Q: An arginine stands out on a helix of this target, a VPS37 C-terminal domain-containing protein from Mesangiospermae, where a hydrophobic patch gives way to polar residues. How does a 65-residue minibinder sit against it?

The target sequence is: MFKYLWGSGGSQEEQNRPQMDWSSRPSTSANFNNQLYLQQQSNSRIPLPNTQCSPADSANIRDLLNAKSLDEIKKLQSDKDAYIQFLLSLEEVKLQNNVYDELQKETLQIARENLEKEPRILELKDQCTIIRTTDLAAALEKLSRLERQKEESIRGFSPSVLLQELQEAMDRAEDETENLQRQLIGKEIEPAMFLQECKKLRTTYQRRALIHLAAQTPFPG

The starting binder is: SGDGDEERRKRAIRILMRRAQALVDRETLILAANDPGDLSDDQIEFIEDLFDEAEELLIIVYALF

Predicted starting complex, target first:
């Protein structure tokens, strides 16, 4: 049954399971969400321990602290806002924050672009579904029509139908022979003409009888 | 008796027609079972003899009726 429909295909794995994009439903959205989550986690304006890797940066910070008055240092120790402003004024921190901001912006732009593609992806998936369901239905209908044609053709050439048609033809030849005999007895034809016509009819009858006998004889083996 | 003669003639016609038909059937069976070029000279002569005998019987039938 599948063989007839998929005669050229034959293989089961691709044709029986349309690899619809069910499994390709944006599975990248899981990776994308993880990347956004990591971006949000690192959207801190406070430096991470590994973001300042240069020993020269530490010495520069020490020099800046050494240049401050005692009152300024006390304010940094007691005032959290002053401490945060000092950190944000460092060129290393500004550079790191700029890199994080630019990376965050770029990541959000990529996410926006990916989300804008989603309507087109969904539209294409719907079109594929429609094509498959209409194409499958048409193929099944064609298969049904071809099966009916095959059955009608086989029935018209069945051995029993052919044998009956042959028997009927033989019966007609007998009737024609009887009619020729009546014509001879009634002197409507001469003996030579009767014999010529009778020979034709009986030869045809004998050929049909031999074919009929052969059709009833089983093959060897 | 006129009736007896007519019945004897009809019987003779029936017997001769049956024999002539049997000769034709034998000849035509050989012709139906063989392709025309496959018959030997002896088979062709036999078929011609059957045909000639059948014709002789039919001439008698024709003359009786």
């Amino acid at each position: 049954m599948f063989k007839y429909l998929w005669g050229s295909g034959g293989s089961q794995e691709e044709q029986n399971r349309p690899q619809m994009d069910w499994s390709s439903r944006p599975s990248t959205s899981a990776n994308f969400n993880n990347q956004l989550y990591l971006q949000q986690q690192s959207n801190s304006r406070i430096p991470l321990p590994n973001t300042q890797c240069s020993p020269a940066d530490s010495a520069n910070i020490r020099d800046l602290l050494n240049a401050k008055s005692l009152d300024e240092i006390k304010k940094l120790q007691s005032d959290k806002d002053a401490y945060i402003q000092f950190l944000l004024s460092l060129e290393e921190v500004k550079l790191q924050n700029n890199v994080y901001d630019e990376l965050q912006k770029e990541t959000l732009q990529i996410a926006r672009e990916n989300l804008e593609k989603e309507p087109r992806i969904l539209e294409l998936k719907d079109q594929c579904t429609i094509i498959r369901t209409t194409d499958l239905a048409a193929a099944l209908e064609k298969l049904s029509r071809l099966e009916r044609q095959k059955e009608e053709s086989i029935r018209g050439f069945s051995p029993s139908v052919l044998l009956q048609e042959l028997q009927e033809a033989m019966d007609r030849a007998e009737d024609e022979t009887e009619n020729l005999q009546r014509q001879l007895i009634g002197k409507e034809i001469e003996p030579a003409m009767f014999l010529q016509e009778c020979k034709k009819l009986r030869t045809t009858y004998q050929r049909r009888a031999l074919i009929h006998l052969a059709a009833q004889t089983p093959f060897p083996g | 008796s006129g009736d007896g003669d007519e019945e004897r003639r009809k019987r003779a016609i029936r017997i001769l027609m049956r024999r002539a038909q049997a000769l034709v059937d034998r000849e035509t069976l050989i012709l139906a079972a063989n392709d025309p070029g496959d018959l030997s000279d002896d088979q062709i002569e036999f078929i011609e003899d059957l045909f000639d005998e059948a014709e002789e019987l039919l001439i008698i039938v024709y003359a009786l009726f």

A: That arginine is the target's R202. The binder's first helix meets it with V24, T28 and a salt bridge from D25, while the second lies over the target's P191, F194 and L195. The structures are computed, and so is every verdict on whether binding improves, weakens or holds; nothing here is measured. Each step makes one or more replacements in the incumbent, the best binder so far, and is compared with it.

Q: What does V24G do in the first helix?

A: It is far inferior by the score, so the start remains the incumbent. Valine rests against the target's C198 and R202, whereas the glycine variant cannot be placed reliably. Glycine probably both empties that space and loosens the helix.

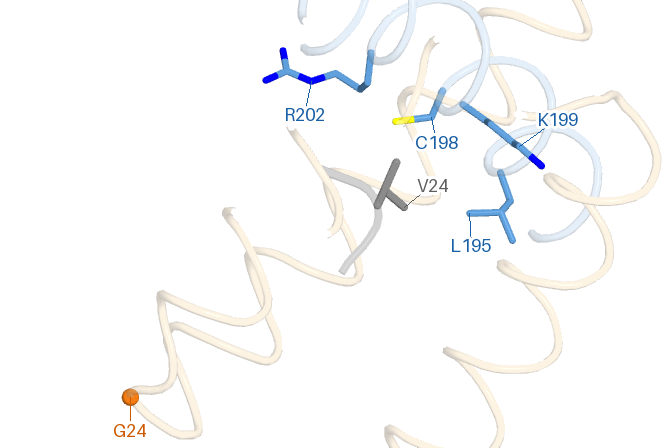
V24G overlaid on the earlier pose, with the old side chain gray, the new residue orange and target residues L195, C198, K199 and R202 blue. Throughout, dashed lines are the polar contacts of just the one model drawn; only those that persist from model to model count as bonds in the text.

Q: And T28N, a turn further along?

A: By the score, this is also far inferior. Threonine lies against the target's K199, R202 and T203, and with asparagine no dependable complex emerges. Both are polar, so threonine's compact, branched shape may be what matters.

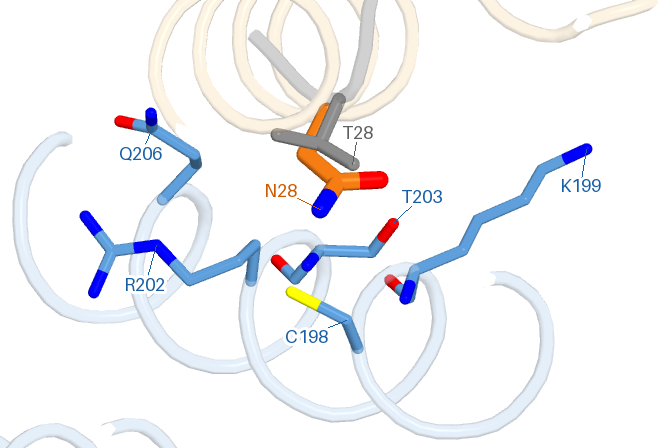
T28N superimposed on the earlier pose, near target K199, R202 and T203.

Q: What about E55W, in the second helix?

A: The incumbent is superior by a wide margin. Despite its charge, glutamate leans on the target's L195, presumably through its methylene groups. Tryptophan may be too bulky there, but the variant's placement is too uncertain to tell.

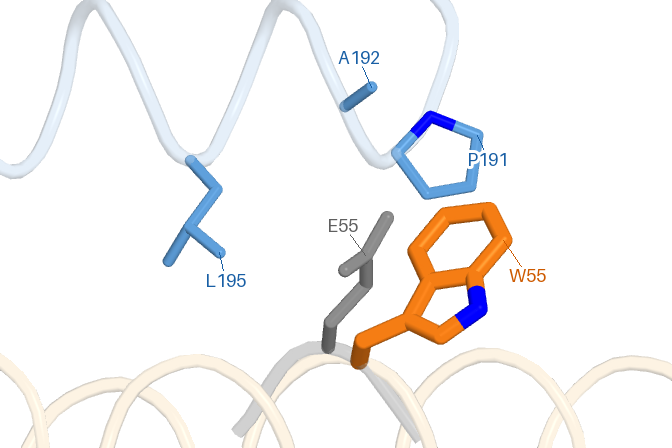
E55W set on the earlier pose, beside target P191, A192 and L195.

Q: How does V24I fare?

A: It is superior by the score and becomes the incumbent. Isoleucine keeps valine's contacts with the target's C198 and R202 and also reaches L195, while the binder's L58 picks up the target's L184. The extra carbon seems to fill spare room while preserving valine's branching near the backbone.

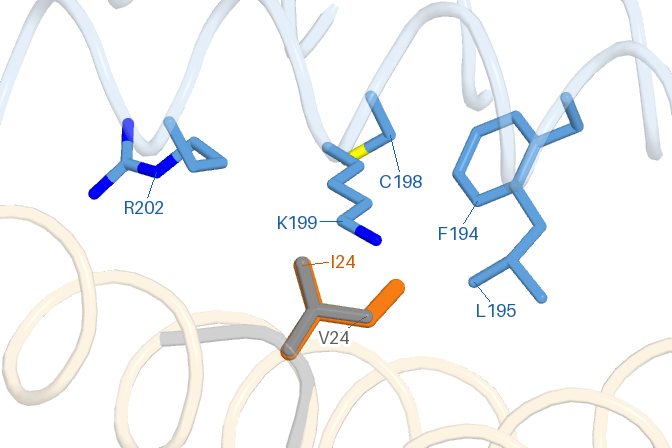
V24I among target F194, L195, C198 and R202.

Q: With I24 in place, what comes of Q21M in the first helix?

A: The score is about level, so Q21 stays. Glutamine donates or accepts a hydrogen bond with the target's Q181; methionine instead nestles against Q181, F194, C198 and R202. The added packing may simply offset the lost polar bond.

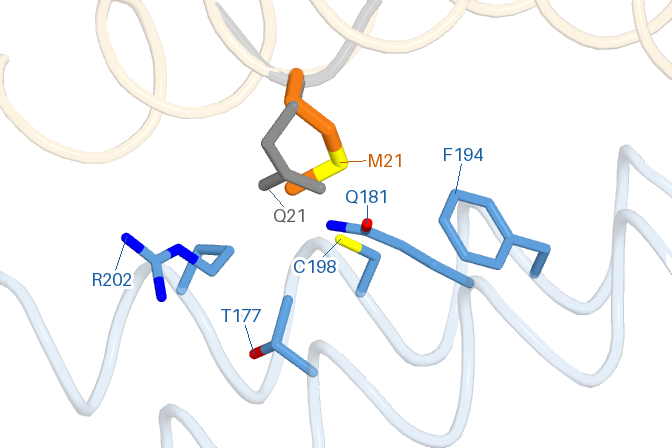
Q21M with target Q181, F194, C198 and R202.

Q: What happens with I24F/L31V, both in the first helix?

A: The pair is far inferior by the score, with no trustworthy pose. In the incumbent, I24 fits against the target's L195, C198 and R202, and L31 only grazes K199, T203 and R207. A rigid ring may crowd position 24, but either replacement could be responsible.

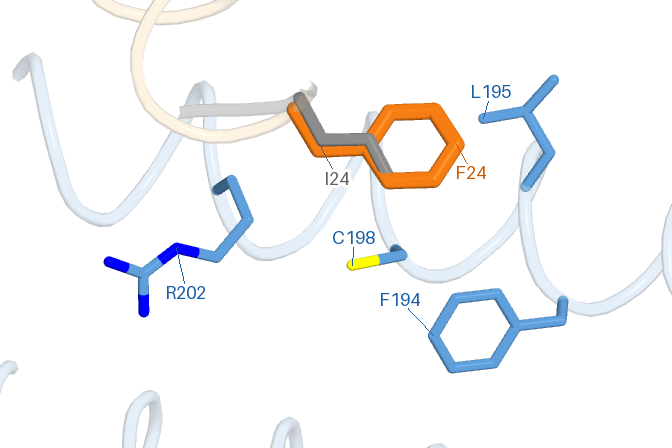
I24F overlaid on the earlier pose, amid target F194, L195, C198 and R202.

Q: And L31A alone?

A: That step proves far inferior too. Leucine skims the target's K199, T203 and R207, and alanine retains only a faint touch on R207. Such light contacts do not explain so large a drop.

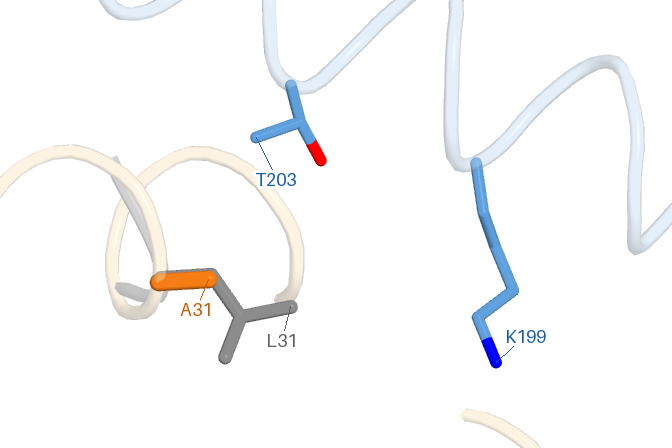
L31A beside target K199 and T203.

Q: How about L29E/E55M, one replacement in each helix?

A: The score rates it far inferior. L29 ordinarily meets the target's Q206 and E55 its L195, but the variant has no convincing placement. A charge at 29, or the loss of one at 55, might be the trouble; this step cannot separate them.

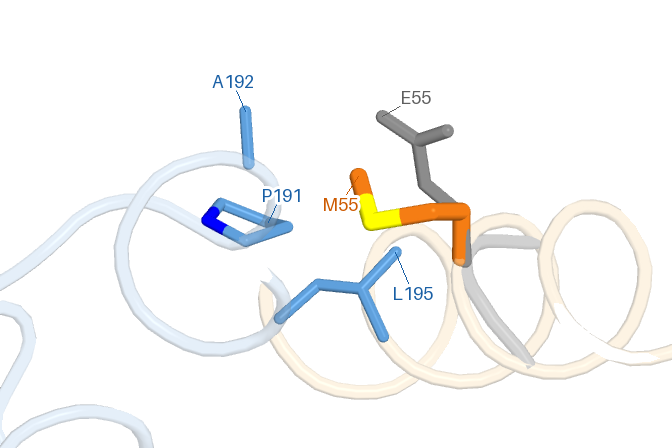
E55M superimposed on the earlier pose, near target P191, A192 and L195.

Q: What does I13F/A33M/F51L/Y62I give?

A: A design far inferior by the score, with no reliable complex. In the incumbent's first helix, I13 touches the target's I185 and A33 brushes L210. In the second, F51 covers the target's L195 and K199, and Y62 lies along K187, E190 and P191. Giving up both broad aromatic faces is a plausible cost, though the added bulk at 13 and 33 may contribute.

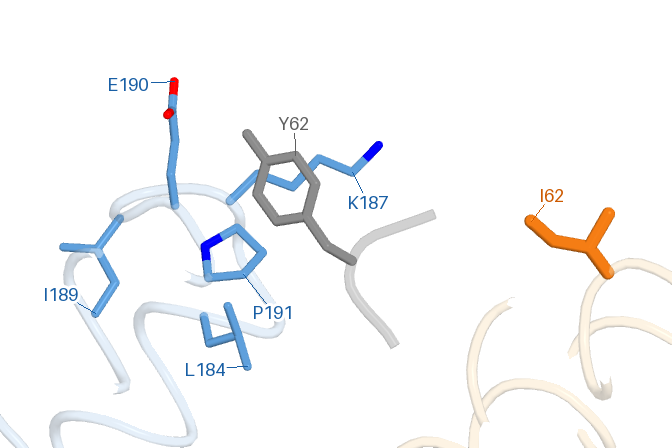
Y62I set on the earlier pose, by target L184, K187, E190 and P191.

Q: Back in the first helix, what about T28H?

A: Histidine is far inferior to threonine by the score. The prediction cannot settle where this variant sits. As with asparagine, a larger side chain may not suit the space among the target's K199, R202 and T203.

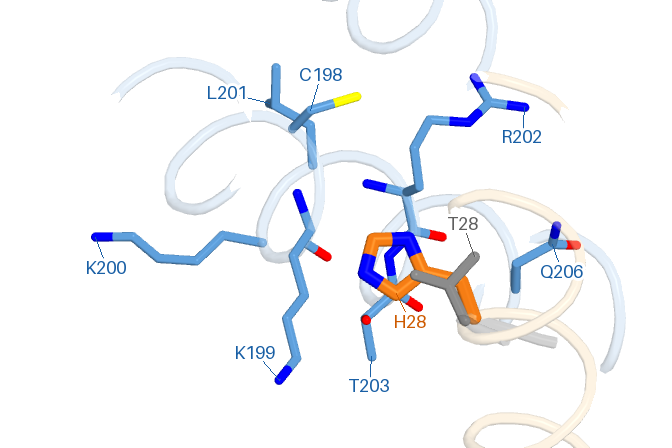
T28H overlaid on the earlier pose, with target K199, R202, T203 and Q206.

Q: And L29Q/A32R, toward that helix's end?

A: Again the incumbent is far superior. Its L29 and A32 offer nonpolar surfaces to the target's Q206, and A32 also meets R207. The variant's pose is uncertain, but a long, positive arginine near the target's R207 could bring crowding and repulsion. The glutamine may share the blame.

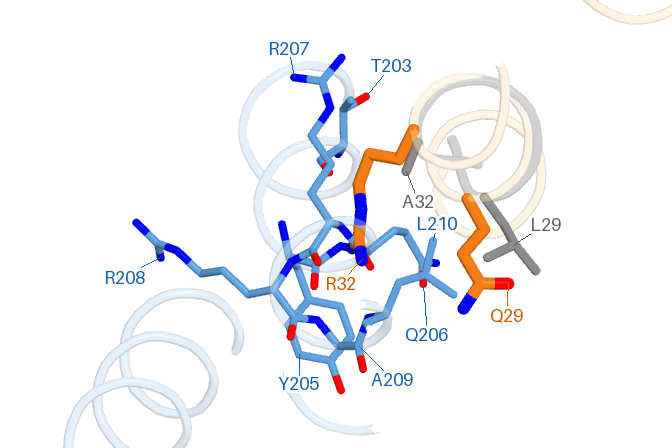
A32R and L29Q placed on the earlier pose, near target Q206, R207 and L210.

Q: What is the result of M17F/Q21A/L29A/F65A?

A: It is superior by the score, and all four replacements pass into the incumbent. In the first helix, F17 meets the target's Q181, L184 and F194, as methionine does. A21 gives up the hydrogen bond to Q181, and A29 hardly reaches Q206. At the binder's tail, A65 still touches the target's I185 and adds a backbone hydrogen bond to K187. Meanwhile, binder I13 and L58 lose their packing against I185 and L184 respectively. A snugger ring at 17 or the new bond may outweigh the losses, but no replacement can be credited alone.

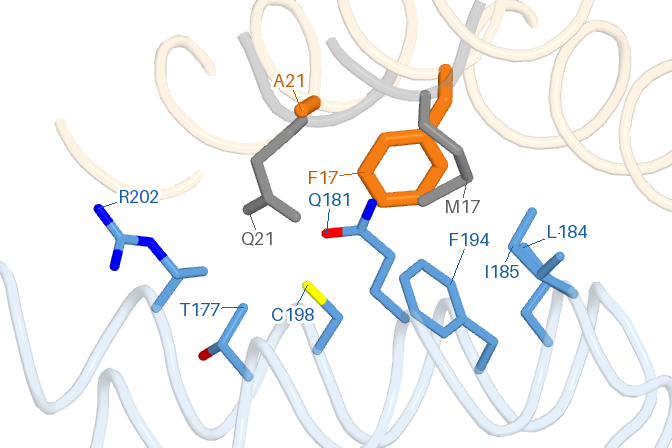
M17F and Q21A with target Q181, L184, F194 and R202.

Q: From there, how does E27A/A32E/F51W/L58K do?

A: It comes out far inferior and cannot be positioned with confidence. The incumbent's E27 pairs with the target's K199, A32 sits against Q206 and R207, and F51 and L58 both meet L195. Lysine at 58 would bring a charge to the target's hydrophobic F194 and L195, a likely penalty, though the other replacements cloud the cause.

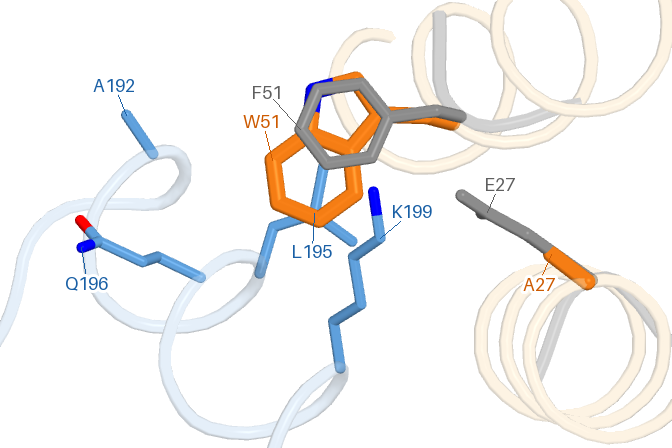
F51W and E27A superimposed on the earlier pose, near target L195, Q196 and K199.

Q: What about A21M in the first helix?

A: The score is essentially unchanged, and A21 is kept. Alanine has no lasting contact with the target, while methionine reaches F194, C198 and R202. Methionine has now tied with both glutamine and alanine, so touching more of the target need not mean stronger predicted binding.

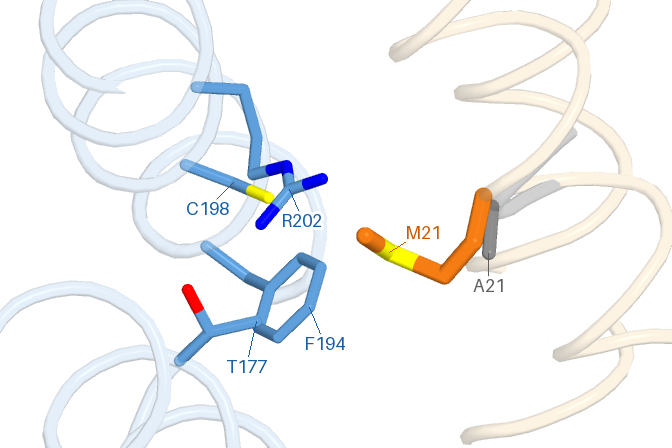
A21M beside target F194, C198 and R202.

Q: And I13E/I24M/F51M/L58W, across both helices?

A: By the score it is far inferior. E13, like isoleucine, only grazes the target's I185. M24 trades the target's C198 for K199, M51 keeps L195 and K199, and W58 adds L184, which the binder's F17 loses. Tryptophan may be displacing F17, and flexible methionines may fit less firmly, but these similar contacts identify no single cause.

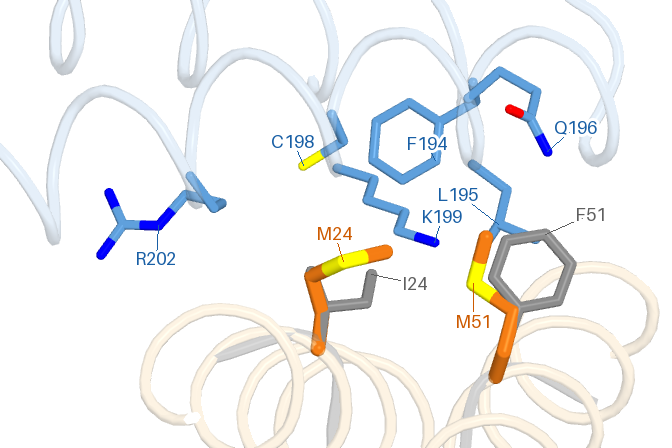
I24M and F51M among target L195, C198, K199 and R202.

Q: What does I24Y do by itself?

A: Tyrosine is far inferior by the score, leaving no credible pose. The space that isoleucine occupies by the target's L195, C198 and R202 appears to suit a medium, branched side chain. That reading also fits the results with valine and glycine, and the combinations containing phenylalanine or methionine.

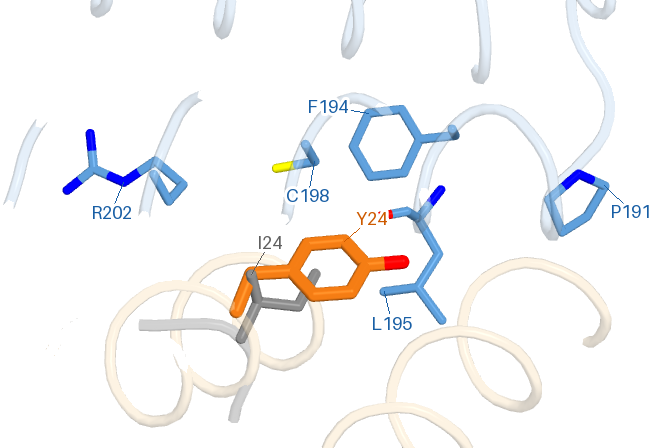
I24Y overlaid on the earlier pose, amid target F194, L195, C198 and R202.

Q: How does E27A/A29L turn out, in the first helix?

A: This step is superior by the score and gives a new incumbent. Restored leucine presses on the target's Q206 and L210, where alanine only brushes Q206. A27 forfeits the salt bridge to K199. Elsewhere, binder L58 loses the target's L195, and Y62 a hydrogen bond to E190. Leucine's reach may be worth more than the salt bridge, and alanine favors helices, but the two effects are not separated.

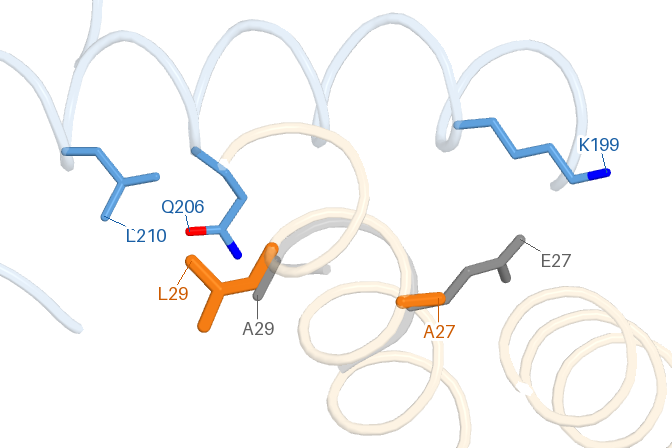
A29L and E27A with target K199, Q206 and L210.

Q: What about T28M/I60L?

A: It is far inferior by the score, so neither replacement is kept. Position 60, in the second helix, stays without a stable target contact. M28 meets the target's R202 and T203 as threonine does, but its neighbors suffer: I24 loses R202, D25 its backbone hydrogen bond to Q206, and L29 its packing on Q206. Binder I13 does regain the target's I185. The longer side chain at 28 may nudge the helix out of place, although I60L cannot be excluded.

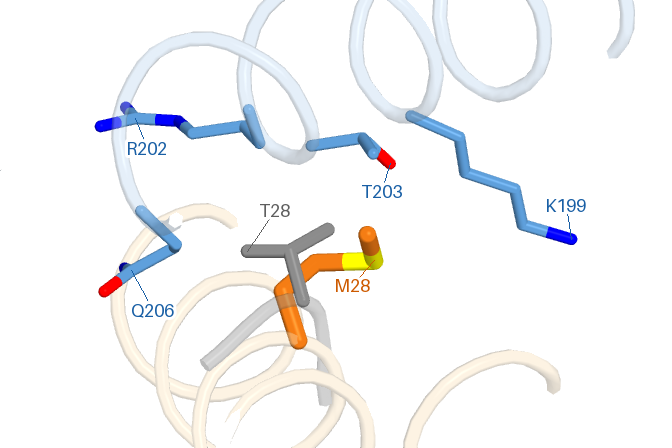
T28M near target K199, R202, T203 and Q206.

Q: Which design is best overall?

A: The incumbent left by E27A/A29L. It differs from the start by M17F/Q21A/V24I/E27A/F65A, is far superior to it by the score, and has a confidently predicted interface.

Its sequence is: SGDGDEERRKRAIRILFRRAAALIDRATLILAANDPGDLSDDQIEFIEDLFDEAEELLIIVYALA

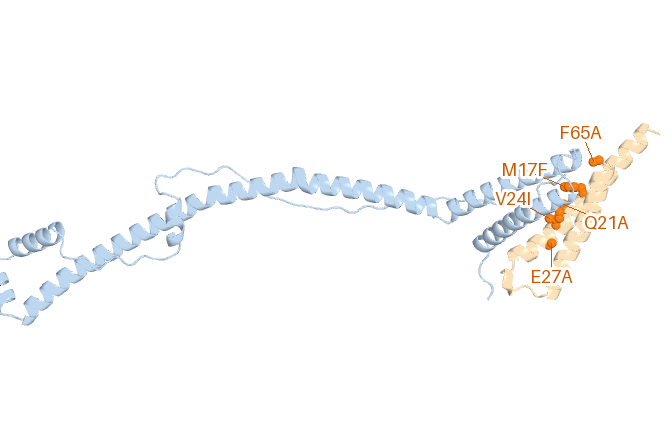
The whole final complex, with the target pale blue, the binder pale orange and side chains that differ from the start as orange spheres.

Q: So what does this target want from a binder?

A: The predictions favor a closely fitted first helix. The clearest preferences are isoleucine at 24, against the target's L195 and R202, and compact threonine at 28, against R202 and T203. Leucine is preferred to alanine at 31, though its contacts do not show why. Between 24 and 28, D25 keeps its salt bridge to R202, touches the target's W6 and makes a backbone hydrogen bond to Q206, but it is never varied.

Support for the rest comes mostly from contacts and combined replacements. The favored design has a large hydrophobic residue at 17 for the target's L184 and F194, leucine at 29 for Q206 and L210, and small alanine at 32 beside R207. On the second helix, F51 and E55 meet the target's L195, L58 meets F194, and I59 and aromatic Y62 meet P191. Position 21 is tolerant, and alanine can serve at 27 and 65.

The predictions argue against glycine or aromatic rings at 24, larger side chains at 28 and tryptophan at 55. More tentatively, they disfavor new charges at 29, 32 or 58, and removing the rings at 51 and 62.